# Reshaping an antibody Fv against a bacterial pleckstrin homology domain protein

The target is a bacterial pleckstrin homology domain-containing protein from unclassified Candidatus Epulonipiscium.

Target sequence: MFGLFGNNDGVFLSRGDFKNAEVDNYISYEDGEFVCFLIKSPDEEHCFTNKGYYRLKGTDLDRYEFNRHKLEDVEFELAGRFDGDVEVKFIIGGDKINVDINKAQSEQAKDLYKILYKLSSVQNFEEDDYSDVFEQFLDN

Starting antibody Fv: VH: EVQLQQSGAELARPGASVKLSCKASGYTFTSGSMQWVKQRPGQGLEWIGAIYPSSGNARYIQNFKGKATLTADKSSSTAYMQLSSLASEDSAVYYCARIVLFSDSPSRNYWGQGTSVTVSS VL: DIVMTQSPASLSMAIGEKVTIRCITSTDSLFSVNWYQQKPGEPPKLLISETGKLQPGVPSRFSSSGYGTDFVFTIENMLSEDVADYYCLQKLLRLGTFGGGTKLEIK

The predicted pose of the binder on its target:
């Protein structure tokens, strides 16, 4: 009866499962754009690339570009008394985003959080800044 | 396997300049930055700055602006640091390092063997 | 530029004792800082990454904790092989800073 309200946790997909996310069908990737993180939640999907952030809610796709939309107030939180999740919160292009993630994947959530924090830490994001932030994904 | 091979020891007079090299192998040289670190005898580690081979841009800690000049040669996968107007306080071991943000892997946190610079009159 | 304050500058401990080293940063690190060990004549060796993970081959008696600007590095049950210099590093976008270092010796 009551478990439905606490069960909105997102799950990071492994790299082999990116094609299976619905959001992948809605994105026309740019040249040189690649997926870094993909989180599947019951009500929405979150896709982070080296160039931006996409949120799919039903059939509505929101797209944000790191070089055009200001990324601010990046936070990593343990959800209050409700066990089993962590939260990554941020503002992008003035919109508040909250990504709930299962606590079992808190390490992946920390990786996402650190990337978003680095992206938010400069006012004039440059090519060298991309090199610093995404370099763990480039030399594979 | 990733390797950072640094040039040999330098002995210089006060007021001179030296140019140290760091040859990288085992990864794509232009995919990230390379850092330089100073360590005086019996002292701690000091961050100098970083070179970004793809763009050729460098970033410096304030105390090393005007002292160190960082460059890279993409064709030889080699980074360079020139130290100018040498003084006794510049006598140190200088390391090149590849310290990748968010690196949890030893393969992405590499240090050269160090180059000793001795400034004596 | 980031300011990193590491303490103590030197520490003399008996075998089997607990070692505690602290670093305080001027800029939020948000999770942890990187911790390095350096033995004479060698380059620094990464022990614990900024995500808090022990590197391969690092014994479990090494650990770190902290959030925000205050970070602690711990060695449980010191061994003679732990005699070394220890450094924290915070590397943010474009710039990094080491702590001043801690010289660890056997009492």
């Amino acid at each position: 009866m009551f478990g439905l309200f606490g069960n909105n946790d997102g799950v990071f997909l492994s790299r082999g499962d990116f094609k299976n996310a619905e959001v992948d069908n809605y994105i026309s990737y740019e040249d040189g754009e690649f997926v870094c993180f993909l989180i599947k939640s019951p009500d929405e999907e979150h896709c982070f690339t080296n160039k931006g952030y996409y949120r799919l809610k039903g059939t509505d796709l929101d797209r944000y570009e790191f070089n055009r939309h200001k990324l601010e107030d990046v936070e990593f939180e343990l959800a209050g008394r409700f066990d089993g999740d962590v939260e990554v919160k941020f503002i992008i292009g003035g919109d508040k985003i909250n990504v709930d993630i299962n606590k079992a994947q808190s390490e992946q959530a920390k990786d996402l959080y650190k990337i978003l924090y680095k992206l938010s830490s400069v006012q004039n994001f440059e090519e060298d800044d991309y090199s610093d932030v995404f370099e763990q994904f480039l030399d594979n | 396997e990733v390797q950072l091979q640094q040039s040999g020891a330098e002995l210089a007079r006060p007021g001179a300049s030296v140019k140290l090299s760091c040859k990288a192998s085992g990864y794509t040289f232009t995919s990230g930055s390379m850092q330089w670190v100073k360590q005086r005898p019996g002292q701690g580690l000091e961050w100098i700055g970083a070179i970004y081979p793809s763009s050729g841009n460098a970033r410096y800690i304030q105390n090393f602006k005007g002292k160190a000049t960082l460059t890279a040669d993409k064709s030889s996968s080699t980074a360079y640091m020139q130290l100018s107007s040498l003084a006794s306080e510049d006598s140190a071991v200088y390391y090149c390092a590849r310290i990748v943000l968010f690196s949890d892997s030893p393969s992405r946190n590499y240090w050269g063997q160090g180059t000793s610079v001795t400034v004596s009159s | 530029d980031i300011v990193m304050t590491q303490s103590p500058a030197s520490l003399s401990m008996a075998i089997g004792e607990k070692v505690t080293i602290r670093c305080i940063t001027s800029t939020d690190s948000l999770f942890s800082v990187n911790w390095y060990q350096q033995k004479p004549g060698e380059p620094p060796k990464l022990l614990i990454s900024e995500t808090g993970k022990l590197q391969p081959g690092v014994p479990s008696r090494f650990s770190s904790s902290g959030y925000g600007t205050d970070f602690v590095f711990t060695i449980e049950n010191m061994l003679s092989e732990d005699v070394a210099d220890y450094y924290c590093l915070q590397k943010l976008l474009r710039l990094g800073t080491f702590g001043g270092g801690t010289k660890l010796e056997i009492k």

The site is mostly helical. Heavy-chain loops face an acidic stretch that includes target D128, D132 and E135, while the light chain covers target Y113, K114 and Y117 and also reaches D129. Residues are numbered sequentially along each chain, not by an antibody scheme. Every structure and every effect on binding here is a computer prediction, not a measurement.

## Heavy-chain S31V + R108K

Heavy-chain S31, in CDR-H1, only grazes target S131, E135, L138 and D139. Heavy-chain R108, in CDR-H3, lies against target Q136 and hydrogen-bonds to its backbone. Claim: this mutant is a better binder than the starting design. Agree or disagree?

Result: Agree, it is predicted to bind better, and becomes the running best. The valine packs against target L138 and the lysine against D139. Heavy-chain L101 and S103 also gain backbone hydrogen bonds to target K114 and D111, respectively. Valine plausibly suits the nonpolar leucine better than serine does, though either substitution could account for the gain.

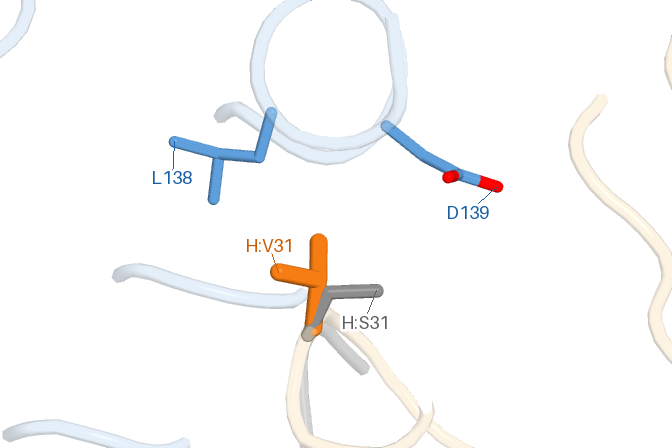
Heavy-chain S31V near target L138 and D139, with the old side chain gray, the new one orange and target residues blue. Here and below, any dashes link polar atoms that lie close in one sampled model; the text counts only contacts that most of the models share.

## Heavy-chain L101I + S103P + light-chain L95P

In CDR-H3, heavy-chain L101 makes its backbone bond to target K114, while S103 touches target K110 and hydrogen-bonds to D111. Light-chain L95, in CDR-L3, has no lasting contact. Would these substitutions help or hurt the interaction?

Result: Help, by prediction, and all three carry forward. Heavy-chain I101 only brushes target E135 and Q136, heavy-chain P103 packs against target D111 and Q136, and light-chain P95 makes no steady contact. Heavy-chain R59 gains a salt bridge to target D129, and light-chain L92 and L93 gain packing on target K118 and Y117. Prolines restrict the backbone and may hold the loops in a shape worth more than the lost hydrogen bonds, but no substitution is tested alone.

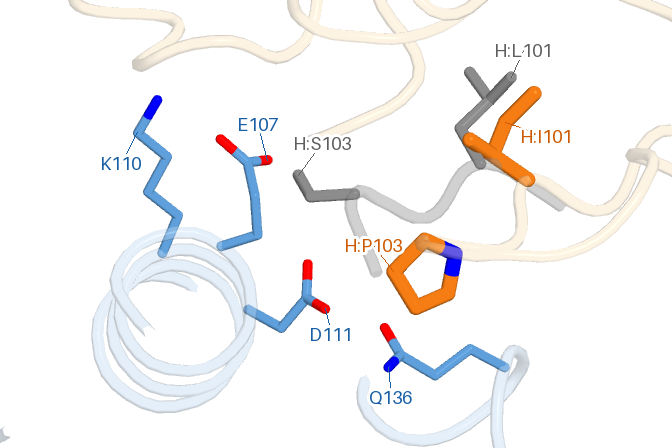
Heavy-chain S103P and L101I with target E107, K110, D111 and Q136.

## Light-chain L30I + L92R

Light-chain L30, in CDR-L1, rests on target Y113, K114 and Y117. Light-chain L92, in CDR-L3, rests on target K114, Y117 and K118. Claim: this mutant and the running best bind about equally. True or false?

Result: False; predicted binding is far worse, with no reliable pose, and the mutant is dropped. Arginine would bring positive charge beside two target lysines, and isoleucine branches closer to the backbone than leucine. Either could spoil the fit.

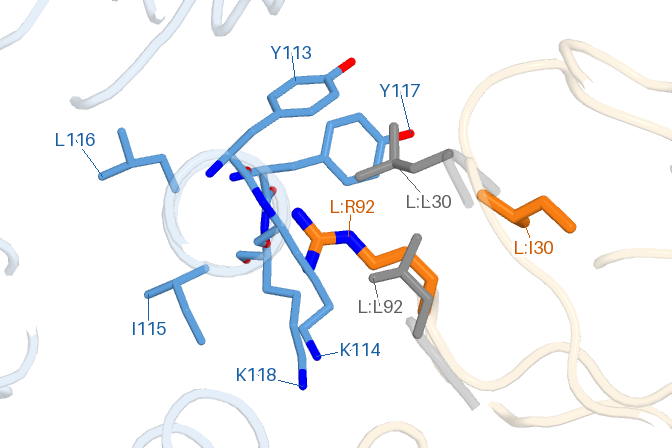
Light-chain L92R and L30I, laid onto the earlier design's pose, with target Y113, K114, Y117 and K118.

## Heavy-chain S54E + light-chain L30Y

Heavy-chain S54, in CDR-H2, hydrogen-bonds to target E127, and light-chain L30 packs on target Y113, K114 and Y117. Claim: this mutant binds better than the running best. Agree or disagree?

Result: Disagree; it is expected to bind far worse and is set aside. Neither new residue keeps a steady contact. Heavy-chain G32, S33 and V100 gain contacts with target S131, E135 and Q136, but heavy-chain P103 loses target D111 and light-chain L92 loses target K118. The glutamate is probably repelled by target E127, and tyrosine may be too bulky for the leucine's place.

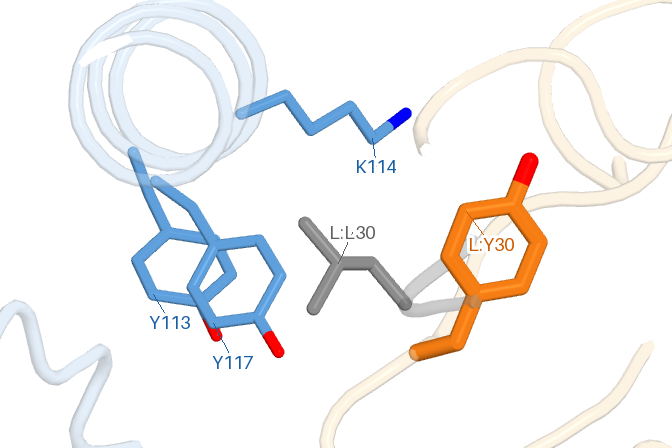
Light-chain L30Y with target Y113, K114 and Y117.

## Heavy-chain Y52L + S55N

In CDR-H2, heavy-chain Y52 packs against target D128 and D132 and hydrogen-bonds to D132. Heavy-chain S55 hydrogen-bonds to target D128. Would this pair help or hurt?

Result: Hurt, and greatly, in the prediction. No convincing complex emerges, and the running best stays. Both old side chains offer hydroxyls to carboxylates. Leucine cannot do that, and asparagine, though a hydrogen-bond donor, may be too long for the serine's spot.

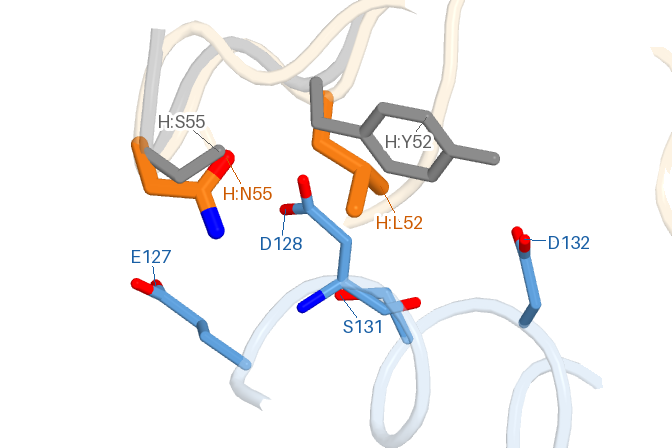
Heavy-chain Y52L and S55N, laid onto the earlier design's pose, with target E127, D128, S131 and D132.

## Heavy-chain T28K + S55W + light-chain F31A

Heavy-chain T28, in CDR-H1, has no steady contact, and heavy-chain S55 bonds to target D128. Light-chain F31, in CDR-L1, packs against target F76, K110 and Y113. Claim: this mutant and the running best bind about equally. True or false?

Result: False; computed binding is far worse, the placement is uncertain, and nothing is kept. Tryptophan may crowd a small polar position, while alanine removes a ring from an aromatic cluster.

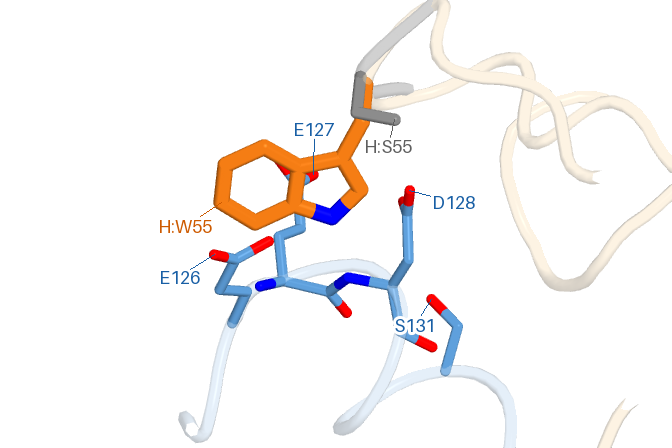
Heavy-chain S55W, laid onto the earlier design's pose, with target E126, E127, D128 and S131.

## Heavy-chain I101H

Heavy-chain I101, in CDR-H3, makes only glancing contact with target E135 and Q136. Claim: the histidine mutant is a better binder than the running best. Agree or disagree?

Result: Disagree; it is predicted to bind far worse, with no dependable pose, so isoleucine stays. Such light contacts do not explain the loss. Leucine and isoleucine both support a modelled complex, so an aliphatic side chain here may help shape the loop.

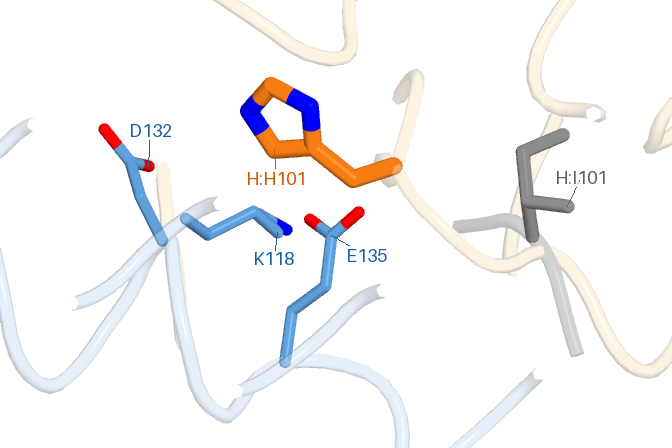
Heavy-chain I101H, laid onto the earlier design's pose, with target K118, D132 and E135.

## Heavy-chain Y27R + Y52F + light-chain T51I

Heavy-chain Y27, in CDR-H1, and light-chain T51, in CDR-L2, have no lasting target contacts. Heavy-chain Y52 lies against target D128 and D132, bonding to the latter. Would these substitutions help or hurt?

Result: Hurt; modelled binding falls sharply, no clear pose remains, and the mutant is discarded. Phenylalanine keeps the ring but lacks the hydroxyl that bonds to target D132. That may matter, although the other two substitutions could disturb their own loops.

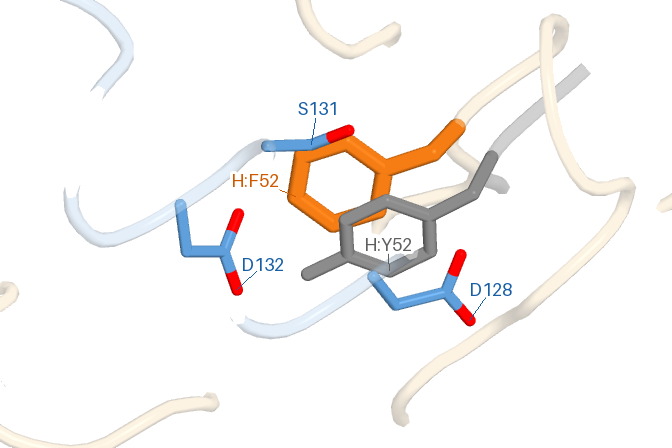
Heavy-chain Y52F, laid onto the earlier design's pose, with target D128, S131 and D132.

## Heavy-chain S55H + R98M + F102E

Heavy-chain S55 bonds to target D128. In CDR-H3, heavy-chain R98 skims target D139, and F102 packs on target Q136. Claim: this mutant and the running best bind about equally. True or false?

Result: False; it is expected to bind far worse, cannot be placed reliably, and is dropped. Removing a positive charge and adding a negative one probably suits this acidic surface poorly. Histidine also takes more room than serine.

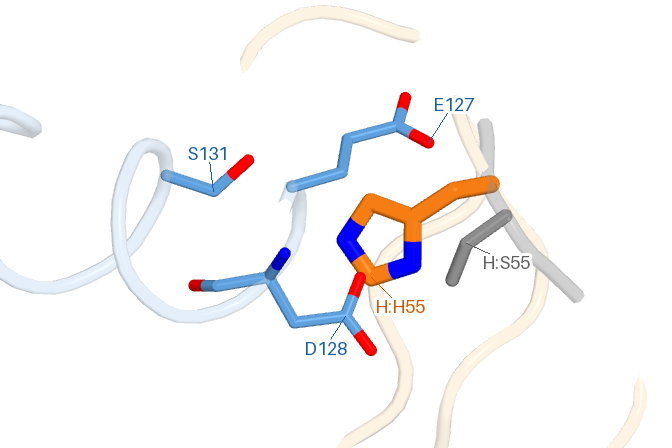
Heavy-chain S55H, laid onto the earlier design's pose, with target E127, D128 and S131.

## Heavy-chain S55K + light-chain S32K + K91Y

Heavy-chain S55 bonds to target D128. Light-chain S32, in CDR-L1, just reaches target K114, and light-chain K91, in CDR-L3, forms a salt bridge with target E135. Claim: this mutant binds better than the running best. Agree or disagree?

Result: Disagree; predicted binding is far worse, without a trustworthy pose, and the running best stands. Light-chain K91Y removes a salt bridge, and S32K puts like charge near target K114. Lysine at heavy-chain 55 complements target D128 in charge but may not fit. Every replacement tried there is larger than serine, though each comes with other substitutions.

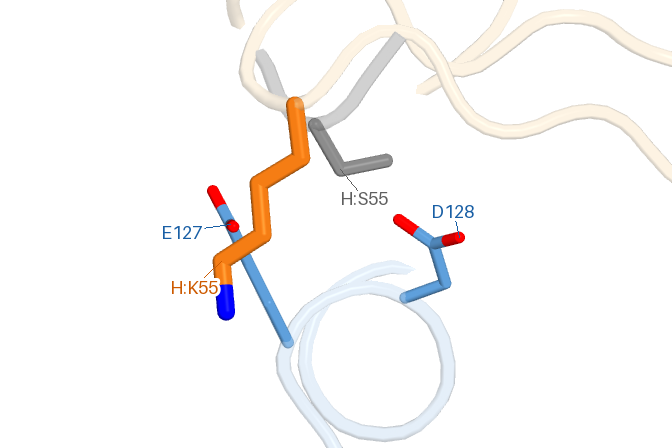
Heavy-chain S55K, laid onto the earlier design's pose, with target E127 and D128.

## Light-chain L30M + S32Y

Light-chain L30 packs on target Y113, K114 and Y117, while light-chain S32 hardly meets target K114. Would this pair help or hurt?

Result: Hurt; the mutant is computed to bind worse and is not kept. The tyrosine packs against target K110 and K114 and hydrogen-bonds to the K110 backbone, but the methionine has no steady contact. The new contacts apparently cannot make up for the leucine's packing. Mutants carrying isoleucine, tyrosine or methionine there all fare worse, suggesting that leucine's shape matters, though none isolates the position.

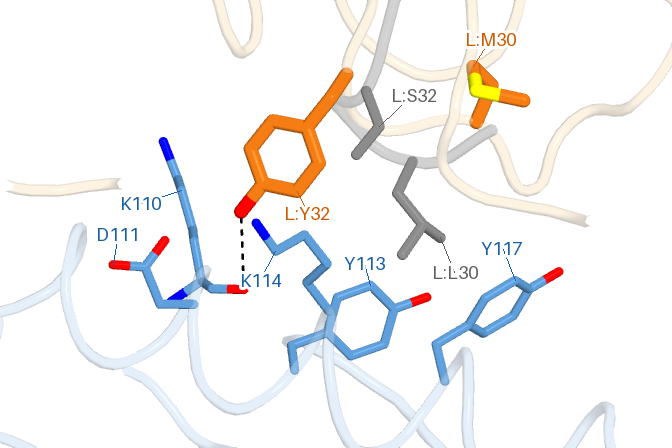
Light-chain S32Y and L30M with target K110, D111, Y113, K114 and Y117.

## Heavy-chain Y27F

Heavy-chain Y27, in CDR-H1, has no steady contact with the target. Claim: the phenylalanine mutant and the running best bind about equally. True or false?

Result: False; it is predicted to bind better and becomes the running best. The phenylalanine makes no steady contact either, but light-chain K53 gains a salt bridge to target E107. Local contacts do not explain the gain. Keeping the ring while shedding its hydroxyl may subtly adjust how the antibody sits.

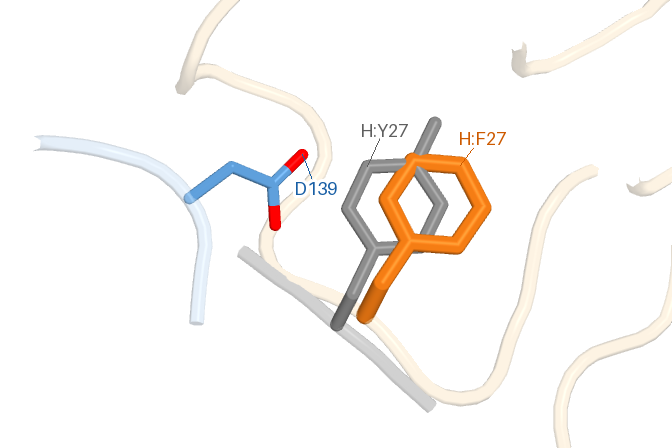
Heavy-chain Y27F with target D139.

## Heavy-chain G32D + Y52G + R98Q

Heavy-chain G32, in CDR-H1, grazes target S131. Heavy-chain Y52 packs on target D128 and D132 and bonds to D132, and heavy-chain R98 now forms a salt bridge with target D139. Claim: this mutant is a better binder than the running best. Agree or disagree?

Result: Disagree; modelled binding is far worse, no pose is well defined, and the mutant is dropped. It loses the tyrosine's ring and hydroxyl, gives up a salt bridge, and adds an acid facing an acidic surface. Any of these could contribute.

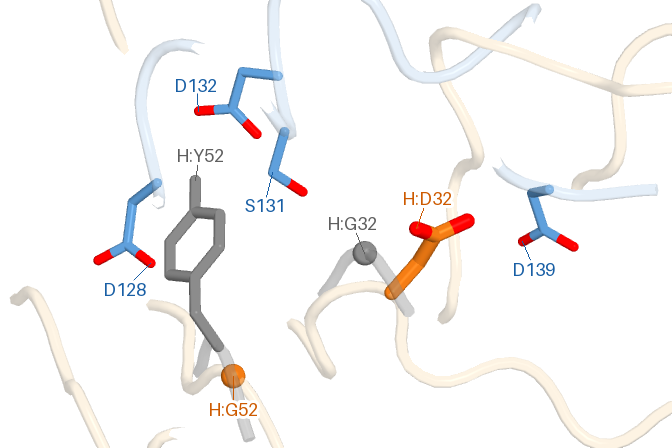
Heavy-chain Y52G and G32D, laid onto the earlier design's pose, with target D128, S131, D132 and D139.

## Light-chain R94L

Light-chain R94, in CDR-L3, packs against target D129 and D132 and forms salt bridges with both. Would leucine help or hurt?

Result: Hurt, severely, by prediction. The complex has no reliable pose, and arginine stays. This lone substitution shows that the position matters, most likely because leucine cannot pair with the two carboxylates.

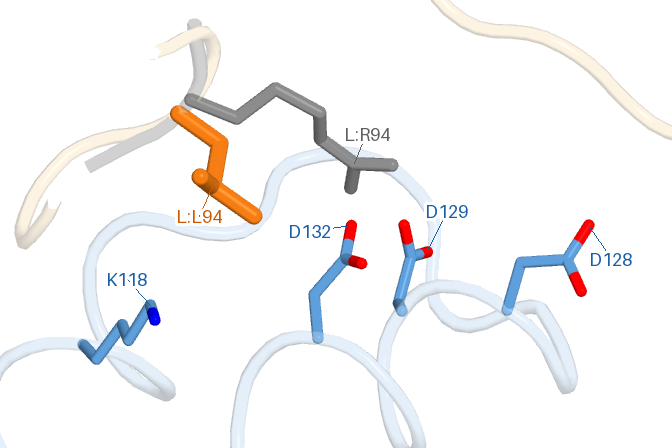
Light-chain R94L, laid onto the earlier design's pose, with target K118, D128, D129 and D132.

## What this target wants from a binder

The best design overall carries heavy-chain Y27F + S31V + L101I + S103P + R108K and light-chain L95P. It is predicted to bind far better than the starting design, with a confidently modelled interface.

Final design: VH: EVQLQQSGAELARPGASVKLSCKASGFTFTVGSMQWVKQRPGQGLEWIGAIYPSSGNARYIQNFKGKATLTADKSSSTAYMQLSSLASEDSAVYYCARIVIFPDSPSKNYWGQGTSVTVSS VL: DIVMTQSPASLSMAIGEKVTIRCITSTDSLFSVNWYQQKPGEPPKLLISETGKLQPGVPSRFSSSGYGTDFVFTIENMLSEDVADYYCLQKLLRPGTFGGGTKLEIK

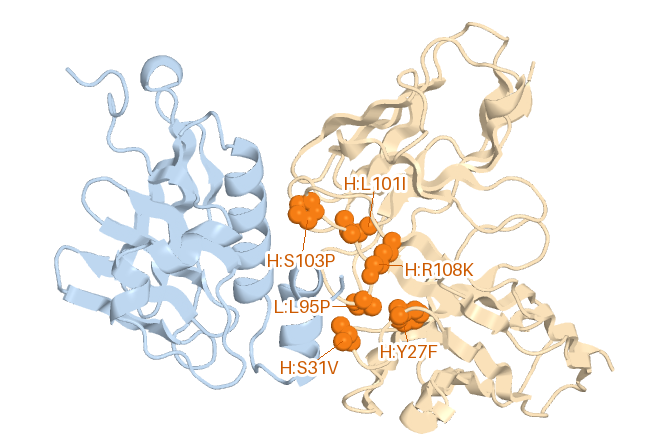
The whole final complex, with the target pale blue, the binder pale orange and side chains that differ from the start as orange spheres.

Along the acidic stretch, the predictions favor positive charges and compact hydrogen-bond donors. Light-chain R94, the best-supported case, pairs with target D129 and D132, and light-chain K91 with target E135. Heavy-chain R59 meets target D129, while heavy-chain R98 and K108 meet target D139. Heavy-chain Y52, S54, S55 and N57 supply hydrogen bonds to target E127, D128 and D132.

Around target Y113, K114 and Y117, they favor well-fitted nonpolar side chains: light-chain L30, F31, L92 and L93. Light-chain E50 and K53 add salt bridges to target K114 and E107. Heavy-chain V31, V100, F102 and P103 provide further packing, and heavy-chain F27 and I101 seem to matter indirectly.

The predictions argue against leucine at light-chain 94 and histidine at heavy-chain 101. With less certainty, since the substitutions come in groups, they also argue against replacing heavy-chain Y52 or light-chain L30, enlarging heavy-chain S55, adding acids opposite the acidic stretch, and placing positive charge beside target K114 and K118.